Mutating a nanobody against the thioesterase YigI

A glutamine sat in the middle of the binding site on YigI, a medium/long-chain acyl-CoA thioesterase. Its polar amide lay along a helix among mostly nonpolar neighbors, offering a binder both hydrogen bonds and a surface to rest against. The binder here was a nanobody, and each mutant was compared with its parent, the best design up to that point. All structures and changes in binding came from a computational model, and none was measured.

Target sequence: MLNDQQQQWTGHITAENQSDINMILEQLCIAFNSSPFYTHNNLKMRVVDGQIEGYVEMAAHLIGNVKFQILHGGVSATILDSMGGVVAMSELYRRSTPETFEETTKKVGKLATLDLRVDYLAPGRGKYFIAKAQVVRLGRKSCLMRMDLHNDQGIHIATGTASYVY

Starting nanobody: QVQLVESGGGLVQAGGSLRLSCAASGFTISVWRMEWYRQAPGKEREGLAGIGPSGHGTRYADSVKGRFTISRDNAKNTVYLQMNSLKPEDTAVYYCNVAHDILGITIPLYWGQGTQVTVSA

Here is the predicted structure of the unmutated complex.
Amino acid sequence: MLNDQQQQWTGHITAENQSDINMILEQLCIAFNSSPFYTHNNLKMRVVDGQIEGYVEMAAHLIGNVKFQILHGGVSATILDSMGGVVAMSELYRRSTPETFEETTKKVGKLATLDLRVDYLAPGRGKYFIAKAQVVRLGRKSCLMRMDLHNDQGIHIATGTASYVY
Amino acid sequence: QVQLVESGGGLVQAGGSLRLSCAASGFTISVWRMEWYRQAPGKEREGLAGIGPSGHGTRYADSVKGRFTISRDNAKNTVYLQMNSLKPEDTAVYYCNVAHDILGITIPLYWGQGTQVTVSA
């Protein structure tokens, strides 16, 4: 029989509460990976070292410049926008409390891109690409995110910033 | 470590009742959706009942509606399935799981090992 005195959720993920955030991160990845849009763009979300990152395998339908086999710039932008969004969602949950958890879920459900800027740094060549995002500022109703895309050789393909509202 | 442990299964005659319990450890059920499933030999696993974190969002499969009742006791970190008017067709292994409704879908995450329920004619 479990002890009736369970640890109360304090709203911050500590070492003792790490499984709650890992559960949320895993569920976010499953939710995004179930979308036909992300499947069509070969974008898969995965948890690496307690953070969500995106993995994109190169494929013919992602190529914009057929002669040089370069990832379409719009695909790069799609990847970065998606990464900013899912990482923002994960960070909203990471800062939630048991009392705010339901409200956080509502915010995540309405999270939308306000703007996106992408700077293309190198041609999108590679066998696969890794996308990452980090919080620049996480506010009550909006956030600013920084996103980066690298190829399988570590070459920095693109960088972006985006604002999301929720 | 996240664990779900089902109990309360057993042998019961048709028309009888059982109450299943699902004790959670390694996480607090208070923010999570909890669900019951069953799997009979040779059949696909079937969703039976679910309950949202606040006790709202209760749903039942048609095959058990009116006979089964899901409930939760967040203070005891436990979910229950009250099963009445049992039929031989209810014979199965019963599982609970922890899930979350996110981005328009319900995502089950961890499962218990199950408890056997056998309903004799």

Residues are numbered sequentially along each chain, without an antibody numbering scheme. The glutamine was target Gln27, and the nanobody's CDR3 loop surrounded it with His100, Ile107 and Leu109. From the same loop, Ile102 and Leu103 reached a hydrophobic patch around target Leu28, Phe32, Met89 and Val108. In CDR1, Trp32 lay against target Met23 and Ile24.

The first mutant combined Phe27 to Trp in CDR1 with Tyr110 to Val in CDR3, and its predicted effect on binding was unfavorable. Both original rings had rested on target Met23. Enlarging one and removing the other may have spoiled the fit around that flexible, nonpolar side chain, but the mutant could not be placed reliably enough to tell.

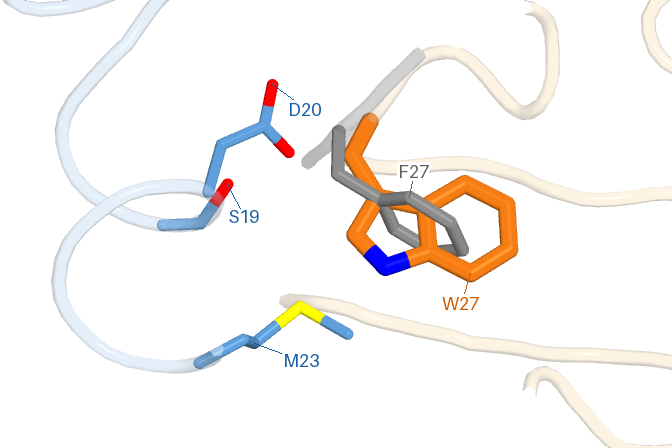
Phe27 to Trp near target Ser19, Asp20 and Met23, with the old side chain gray, the new one orange and target residues blue. Dashes in these pictures mark polar contacts in a single prediction; the text counts only contacts that most of the models share.

For binding to the target, Leu103 to Lys with Leu109 to His was predicted to be highly detrimental. Leu103 had nestled among target Ala31, Phe32, Met89 and Val108, while Leu109 had touched target Met23 and Gln27. No dependable pose emerged. Burying a charge in a hydrophobic patch is costly, which made the lysine a likely culprit, although the histidine was not tested alone.

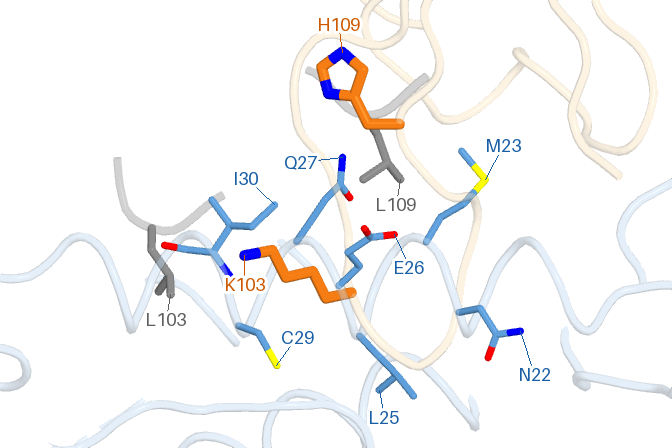
Leu103 to Lys and Leu109 to His, laid onto the parent's pose near target Met23, Gln27 and Ile30.

Val31 to Phe with His100 to Leu appeared detrimental to binding in the model, and left the pose uncertain. Val31 had met target Pro98 and Phe101. His100 had lain against target Ile24, Gln27 and Phe101 and formed a hydrogen bond with target Tyr93. Leucine cannot supply that bond, and phenylalanine needs more room than valine, so either mutation could have contributed.

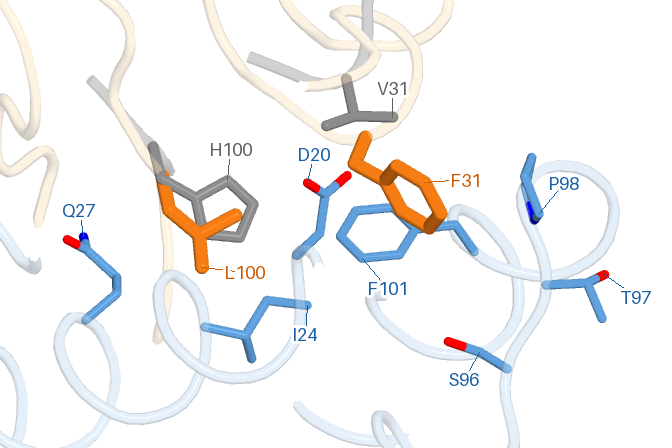
Val31 to Phe and His100 to Leu near target Ile24, Gln27, Pro98 and Phe101.

With Leu103 to Ala and Ile107 to Leu, recognition of the target was expected to deteriorate sharply. Ile107 had covered target Gln27, Ile30 and Ala31, with a backbone hydrogen bond to the glutamine. The model could not settle on a pose. Alanine is nonpolar but short, so it presumably left much of Leu103's space unfilled, while the second mutation may have disturbed the loop against the helix.

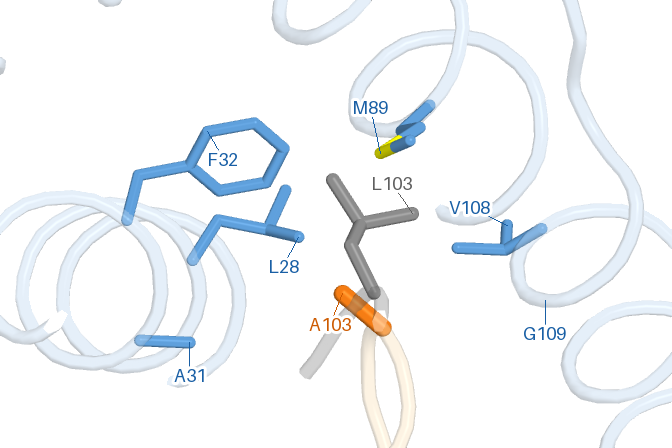
Leu103 to Ala near target Ala31, Phe32, Met89 and Val108.

The next mutant carried Ile107 to Phe, Pro108 to Arg and Tyr110 to Phe, and its predicted effect on binding was strongly favorable. It became the parent. Phe107 stayed on target Gln27 and Ile30 and reached target Trp9, though isoleucine's backbone bond was gone. Arg108 touched target Gln6, where proline had had no stable partner, and Phe110 lacked tyrosine's contact with target Met23.

The pose also shifted. His100 gained a hydrogen bond to target Gln27, and framework Val2 met target Thr14, while Phe27 and Val98 left target Met23 and Gly26 lost its backbone bond to target Ser19. A larger ring and a backbone freed from proline may have helped CDR3 engage the target's N-terminal segment, but the three mutations shared the credit.

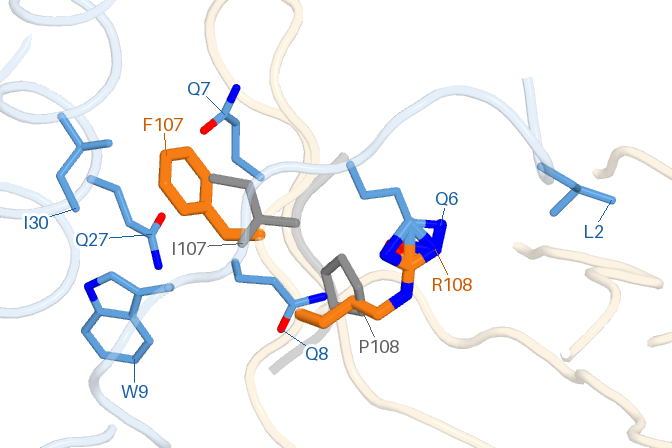
Ile107 to Phe and Pro108 to Arg near target Gln6, Trp9, Gln27 and Ile30, with the old binder laid onto the new pose.

For modelled binding, Val31 to Thr with Phe107 to Leu was severely detrimental, and no clear pose was found. Threonine has valine's shape but would bring a hydroxyl to nonpolar target Pro98 and Phe101. Leucine may have been too small to span target Trp9, Gln27 and Ile30 as the ring had.

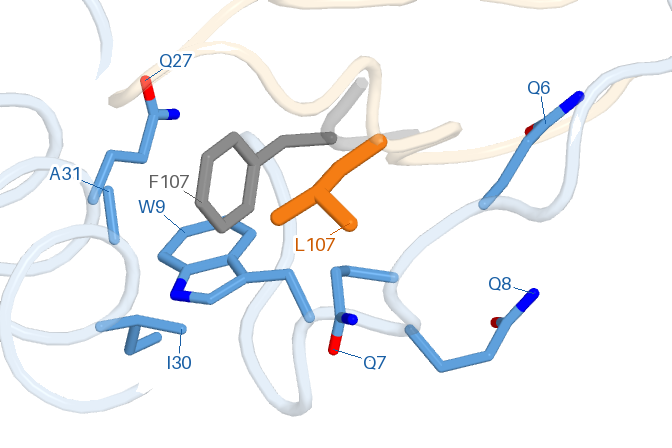
Phe107 to Leu, laid onto the parent's pose near target Trp9, Gln27 and Ile30.

Phe27 to Leu, Leu103 to Trp and Ile105 to Tyr together appeared very detrimental to predicted binding. In the parent, Phe27 touched target Ile13, and both Leu103 and Ile105 touched target Ala31. The mutant's placement was unreliable, but two bulky aromatics so close together could plausibly have crowded the hydrophobic patch.

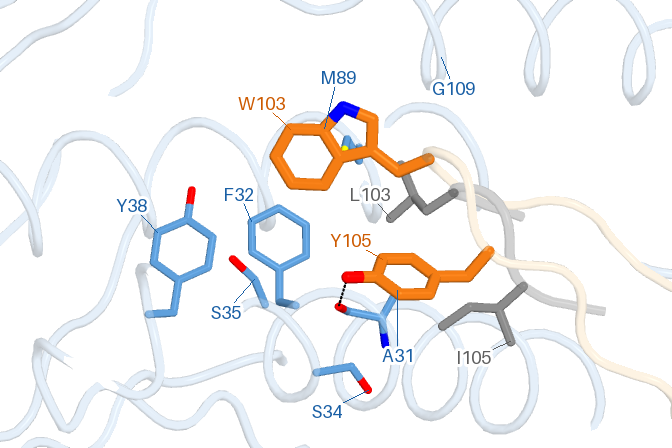
Leu103 to Trp and Ile105 to Tyr near target Ala31, Phe32, Ser34 and Met89.

With Val31 to Ile and Leu109 to Trp, recognition of the target was expected to continue essentially unaltered, and the parent was kept. Ile31 retained target Pro98 and Phe101 and added target Asp20. Trp109 retained target Trp9 and Met23 and added target Gln27, but lost leucine's contact and backbone hydrogen bond with target Ile13. The larger side chains seemed to be accommodated, with gains and losses perhaps cancelling.

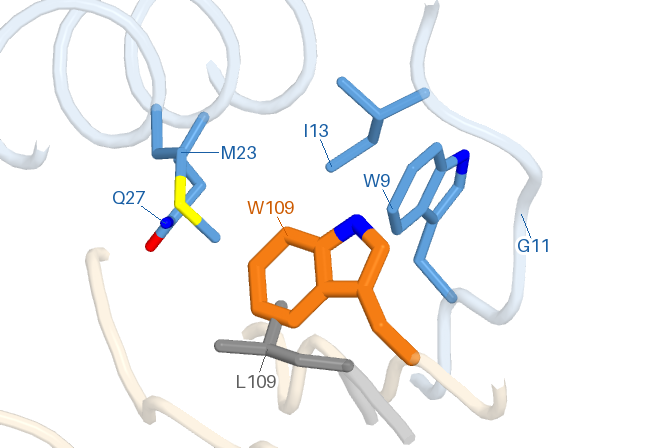
Leu109 to Trp near target Trp9, Ile13, Met23 and Gln27.

The computed effect of Gly47 to Arg in the framework with Pro53 to Arg in CDR2 was strongly unfavorable. Gly47 had made a backbone hydrogen bond to target Asn3, whereas Arg47 found no lasting partner. Pro53 had touched target Glu102, and Arg53 formed a salt bridge with it and reached target Phe101. The pose shifted, giving Arg108 a salt bridge to target Asp4 but costing His100 its bond to target Gln27 and its packing against target Tyr93. Salt bridges exposed to water often contribute little, and these apparently did not offset the disruption.

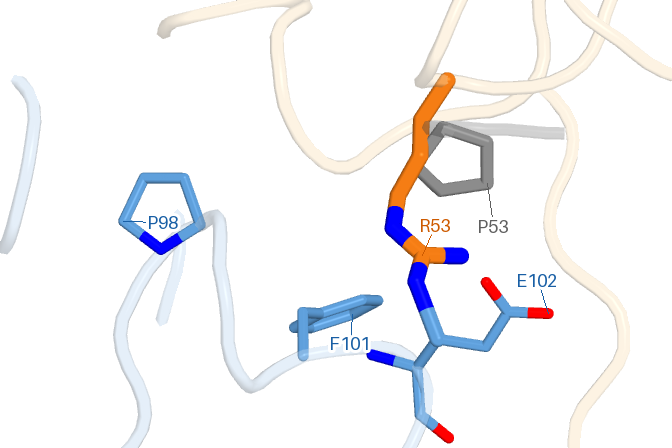
Pro53 to Arg near target Pro98, Phe101 and Glu102.

For binding to the target, His100 to Asn with Phe107 to Ile and Arg108 to Pro was predicted to be highly detrimental. The parent's His100 had hydrogen-bonded to target Gln27 and Thr105. The other two mutations restored starting residues, removing the side chains that had reached target Trp9 and Gln6. With the pose unresolved, the asparagine's role could not be separated from theirs.

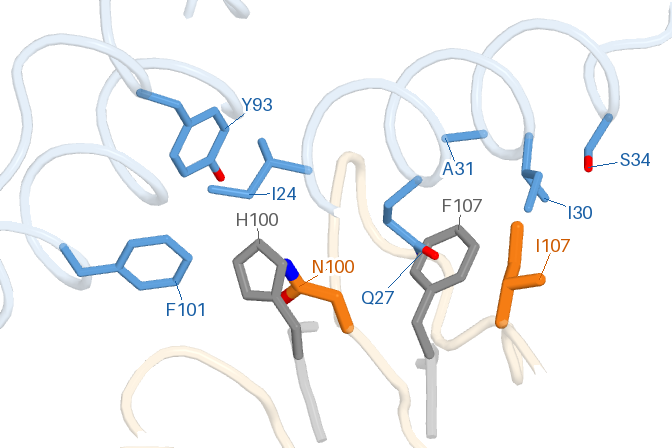
His100 to Asn and Phe107 to Ile near target Gln27, Ile30, Tyr93 and Phe101.

Ile105 to Leu, again with Phe107 to Ile and Arg108 to Pro, appeared very detrimental to modelled binding and gave no trustworthy pose. Exchanging isoleucine for its isomer beside target Ala31 was chemically mild. Suspicion therefore fell on the two reversions shared with the previous mutant.

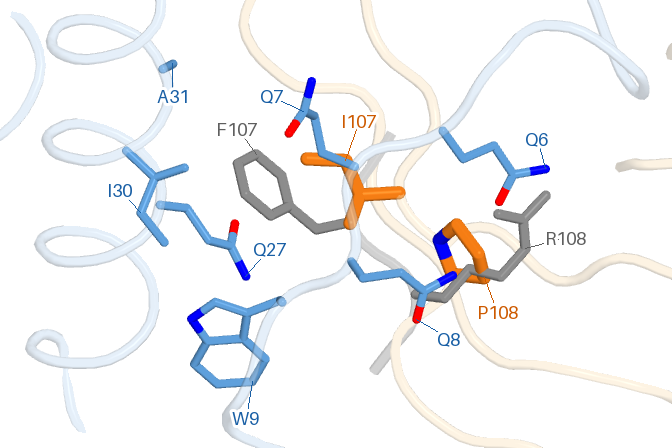
Phe107 to Ile and Arg108 to Pro, laid onto the parent's pose near target Gln6, Trp9 and Gln27.

With Phe27 to Asn, Val31 to Trp and His100 to Trp, recognition of the target was expected to deteriorate. Asn27 gave up target Ile13 and only grazed target Asp20. Trp31 added target Ile24 and Thr97 to valine's contacts, while Trp100 lay against target Ile24, Gln27, Tyr93 and Phe101 without histidine's hydrogen bonds. As the pose shifted, Ile102 lost target Leu28 and Leu103 lost target Val108. The big rings may have gained surface at the price of unseating CDR3.

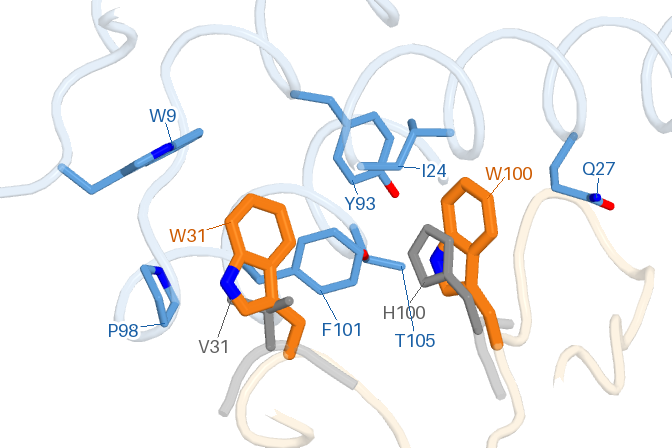
His100 to Trp and Val31 to Trp near target Ile24, Gln27, Tyr93, Pro98 and Phe101.

The predicted effect of His100 to Asn with Ile102 to Leu was favorable, and this mutant became the parent. Asn100 kept the hydrogen bond to target Gln27 but relinquished target Tyr93, Phe101 and Thr105. Leu102 held target Leu28 and Tyr93 and traded target Val108 for Gln27. In the shifted pose, Trp32 gained a hydrogen bond to target Asp20 and Leu109 reached target Gln27. A compact polar residue beside a differently branched hydrophobe may have fitted the helix better, though neither was tested alone. Asparagine was evidently acceptable in this setting, despite its earlier appearance in a much poorer mutant.

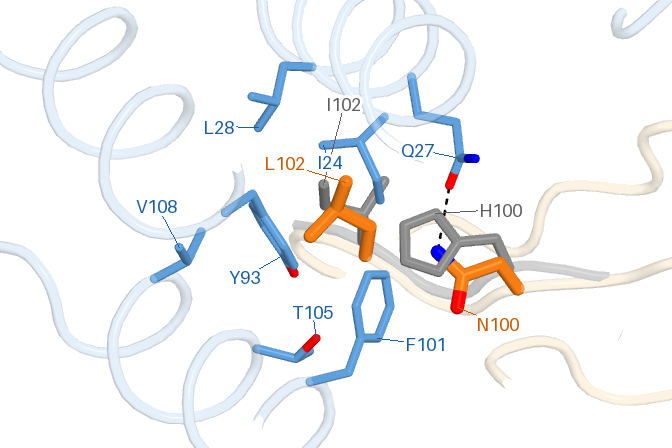
Ile102 to Leu and His100 to Asn near target Gln27, Leu28, Tyr93 and Val108.

For computed binding, Gly26 to Ala with Leu103 to Ile and Arg108 to Thr was severely detrimental, and the pose was left in doubt. Neither Gly26 nor Arg108 had a persistent target contact in this parent, whereas Leu103 still occupied its hydrophobic patch. Isoleucine branches closer to the backbone and may have fitted poorly there, although the other mutations could have altered loop shape.

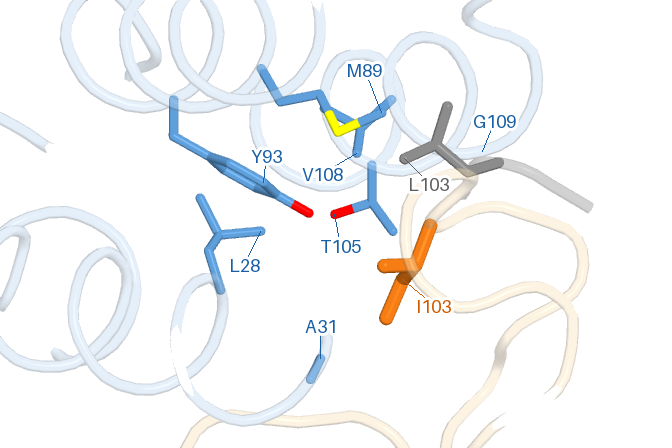
Leu103 to Ile near target Leu28, Ala31, Met89 and Val108.

Phe107 to Ile with Arg108 to Pro, now without other mutations, appeared very detrimental to predicted binding. Phe107 had lain against target Gln27 and Ile30, and without this pair the model found no convincing placement. The two reversions were thus sufficient for a large loss. Since Arg108 had no regular partner here, any part it played may have involved the backbone, which proline restricts and deprives of a hydrogen-bond donor.

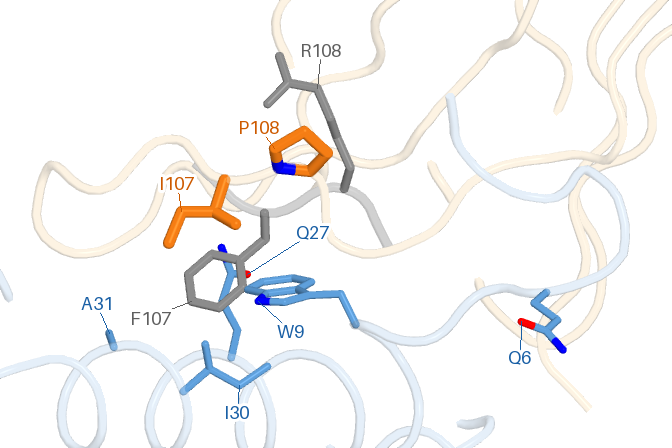
Phe107 to Ile and Arg108 to Pro near target Trp9, Gln27 and Ile30.

With Gly26 to Gln and Thr106 to Ser, recognition of the target was expected to improve, and the mutant became the parent. Gln26 only brushed target Gln18, where glycine had made no stable contact. Thr106 had scarcely reached target Gln5, but Ser106 formed backbone-to-backbone hydrogen bonds with target Gln7 and Trp9. The pose shifted, with Ile105 meeting target Gln7, Arg108 hydrogen-bonding to target Gln8 and Val31 reaching target Asp20. Losing threonine's methyl group may have let CDR3 pair with the target's strand, though Gln26 could also have contributed.

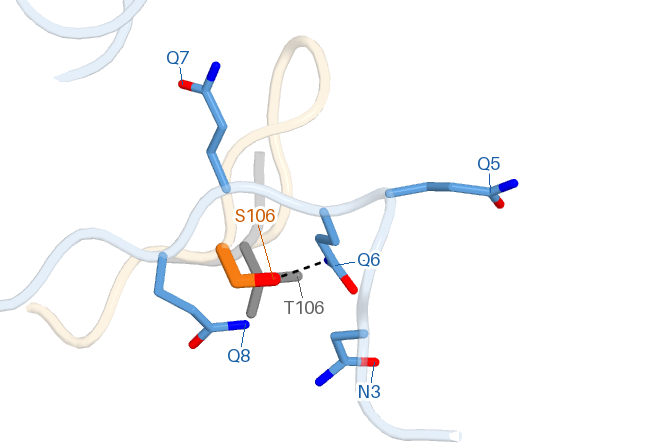
Thr106 to Ser near target Gln5, Gln6, Gln7 and Gln8.

The modelled effect of Thr28 to Ala in CDR1, with Gly50 to Asp and Gly52 to Ser in CDR2, was unfavorable. Position 28 only skimmed target Asp20 before and after, and the other two never held a target contact, so direct contacts did not explain the result. Elsewhere, Val31 lost its contact and Trp32 its hydrogen bond with target Asp20, suggesting an indirect disturbance of CDR1.

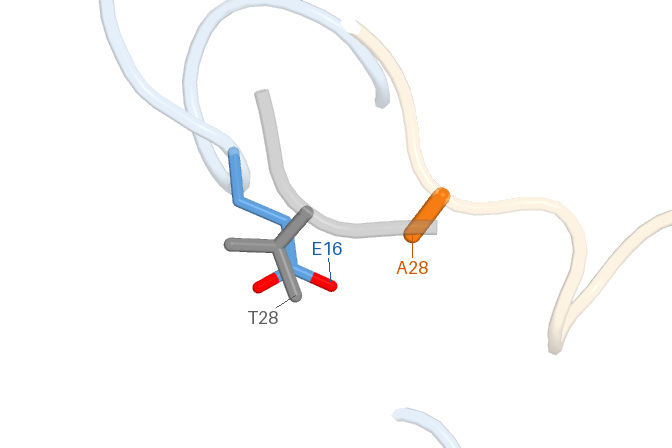
Thr28 to Ala near target Glu16.

For binding to the target, Val31 to Lys with Leu102 to Ile and Ile105 to Met was predicted to be detrimental. Lys31 kept target Pro98 and Phe101 and bonded to the backbone of target Ser96, but left target Asp20. Ile102 matched leucine's contacts. Met105 kept target Ala31 but exchanged target Gln7 for Ile30 and Ser34. Meanwhile, Ser106 lost its backbone bonds and Arg108 its bond to target Gln8, so weakened strand pairing was a plausible cause.

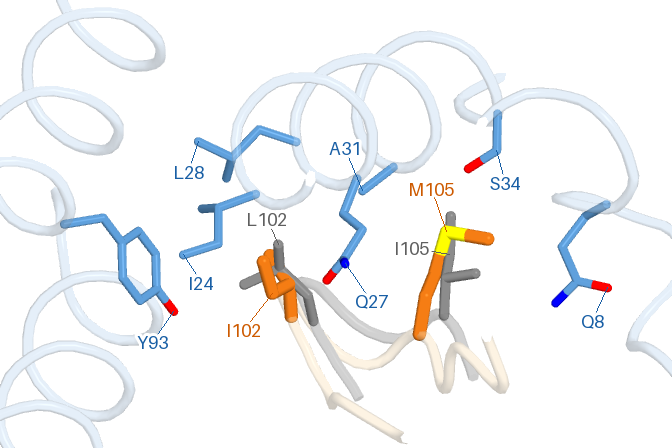
Leu102 to Ile and Ile105 to Met near target Gln27, Leu28, Ala31, Ser34 and Tyr93.

The best design overall was therefore the mutant that introduced Gln26 and Ser106, which also carried Asn100, Leu102, Phe107, Arg108 and Phe110. Its interface was modelled with confidence, and its predicted binding was far better than that of the starting nanobody.

Final nanobody: QVQLVESGGGLVQAGGSLRLSCAASQFTISVWRMEWYRQAPGKEREGLAGIGPSGHGTRYADSVKGRFTISRDNAKNTVYLQMNSLKPEDTAVYYCNVANDLLGISFRLFWGQGTQVTVSA

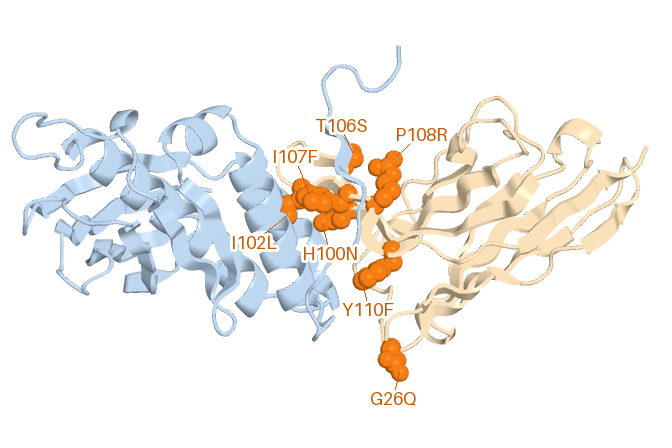
The whole final complex, with the target pale blue, the binder pale orange and side chains that differ from the start shown as orange spheres.

The predictions favored a CDR3 that engaged both the target's helix and its N-terminal strand. At the helix, they favored a small hydrogen-bonding side chain, Asn100, facing target Gln27, with Leu102 against target Leu28 and Tyr93. Leu103 filled the patch of target Ala31, Phe32, Met89 and Val108. Every mutant that made it charged, smaller, larger or differently branched fared far worse, although each carried other mutations too.

Along the strand, the predictions favored Ser106 and Arg108 pairing with the target's backbone at Gln7 and Trp9, and aromatic Phe107 bridging target Trp9 and the helix. Hydrophobic Leu109 and Phe110 covered target Ile13 and Met23. In CDR1, a modest nonpolar side chain at position 31 suited target Pro98 and Phe101, while Trp32 supplied both packing and a hydrogen bond at target Asp20. The predictions argued against restoring isoleucine and proline at binder positions 107 and 108, and against adding bulk or peripheral salt bridges at the expense of CDR3's fit.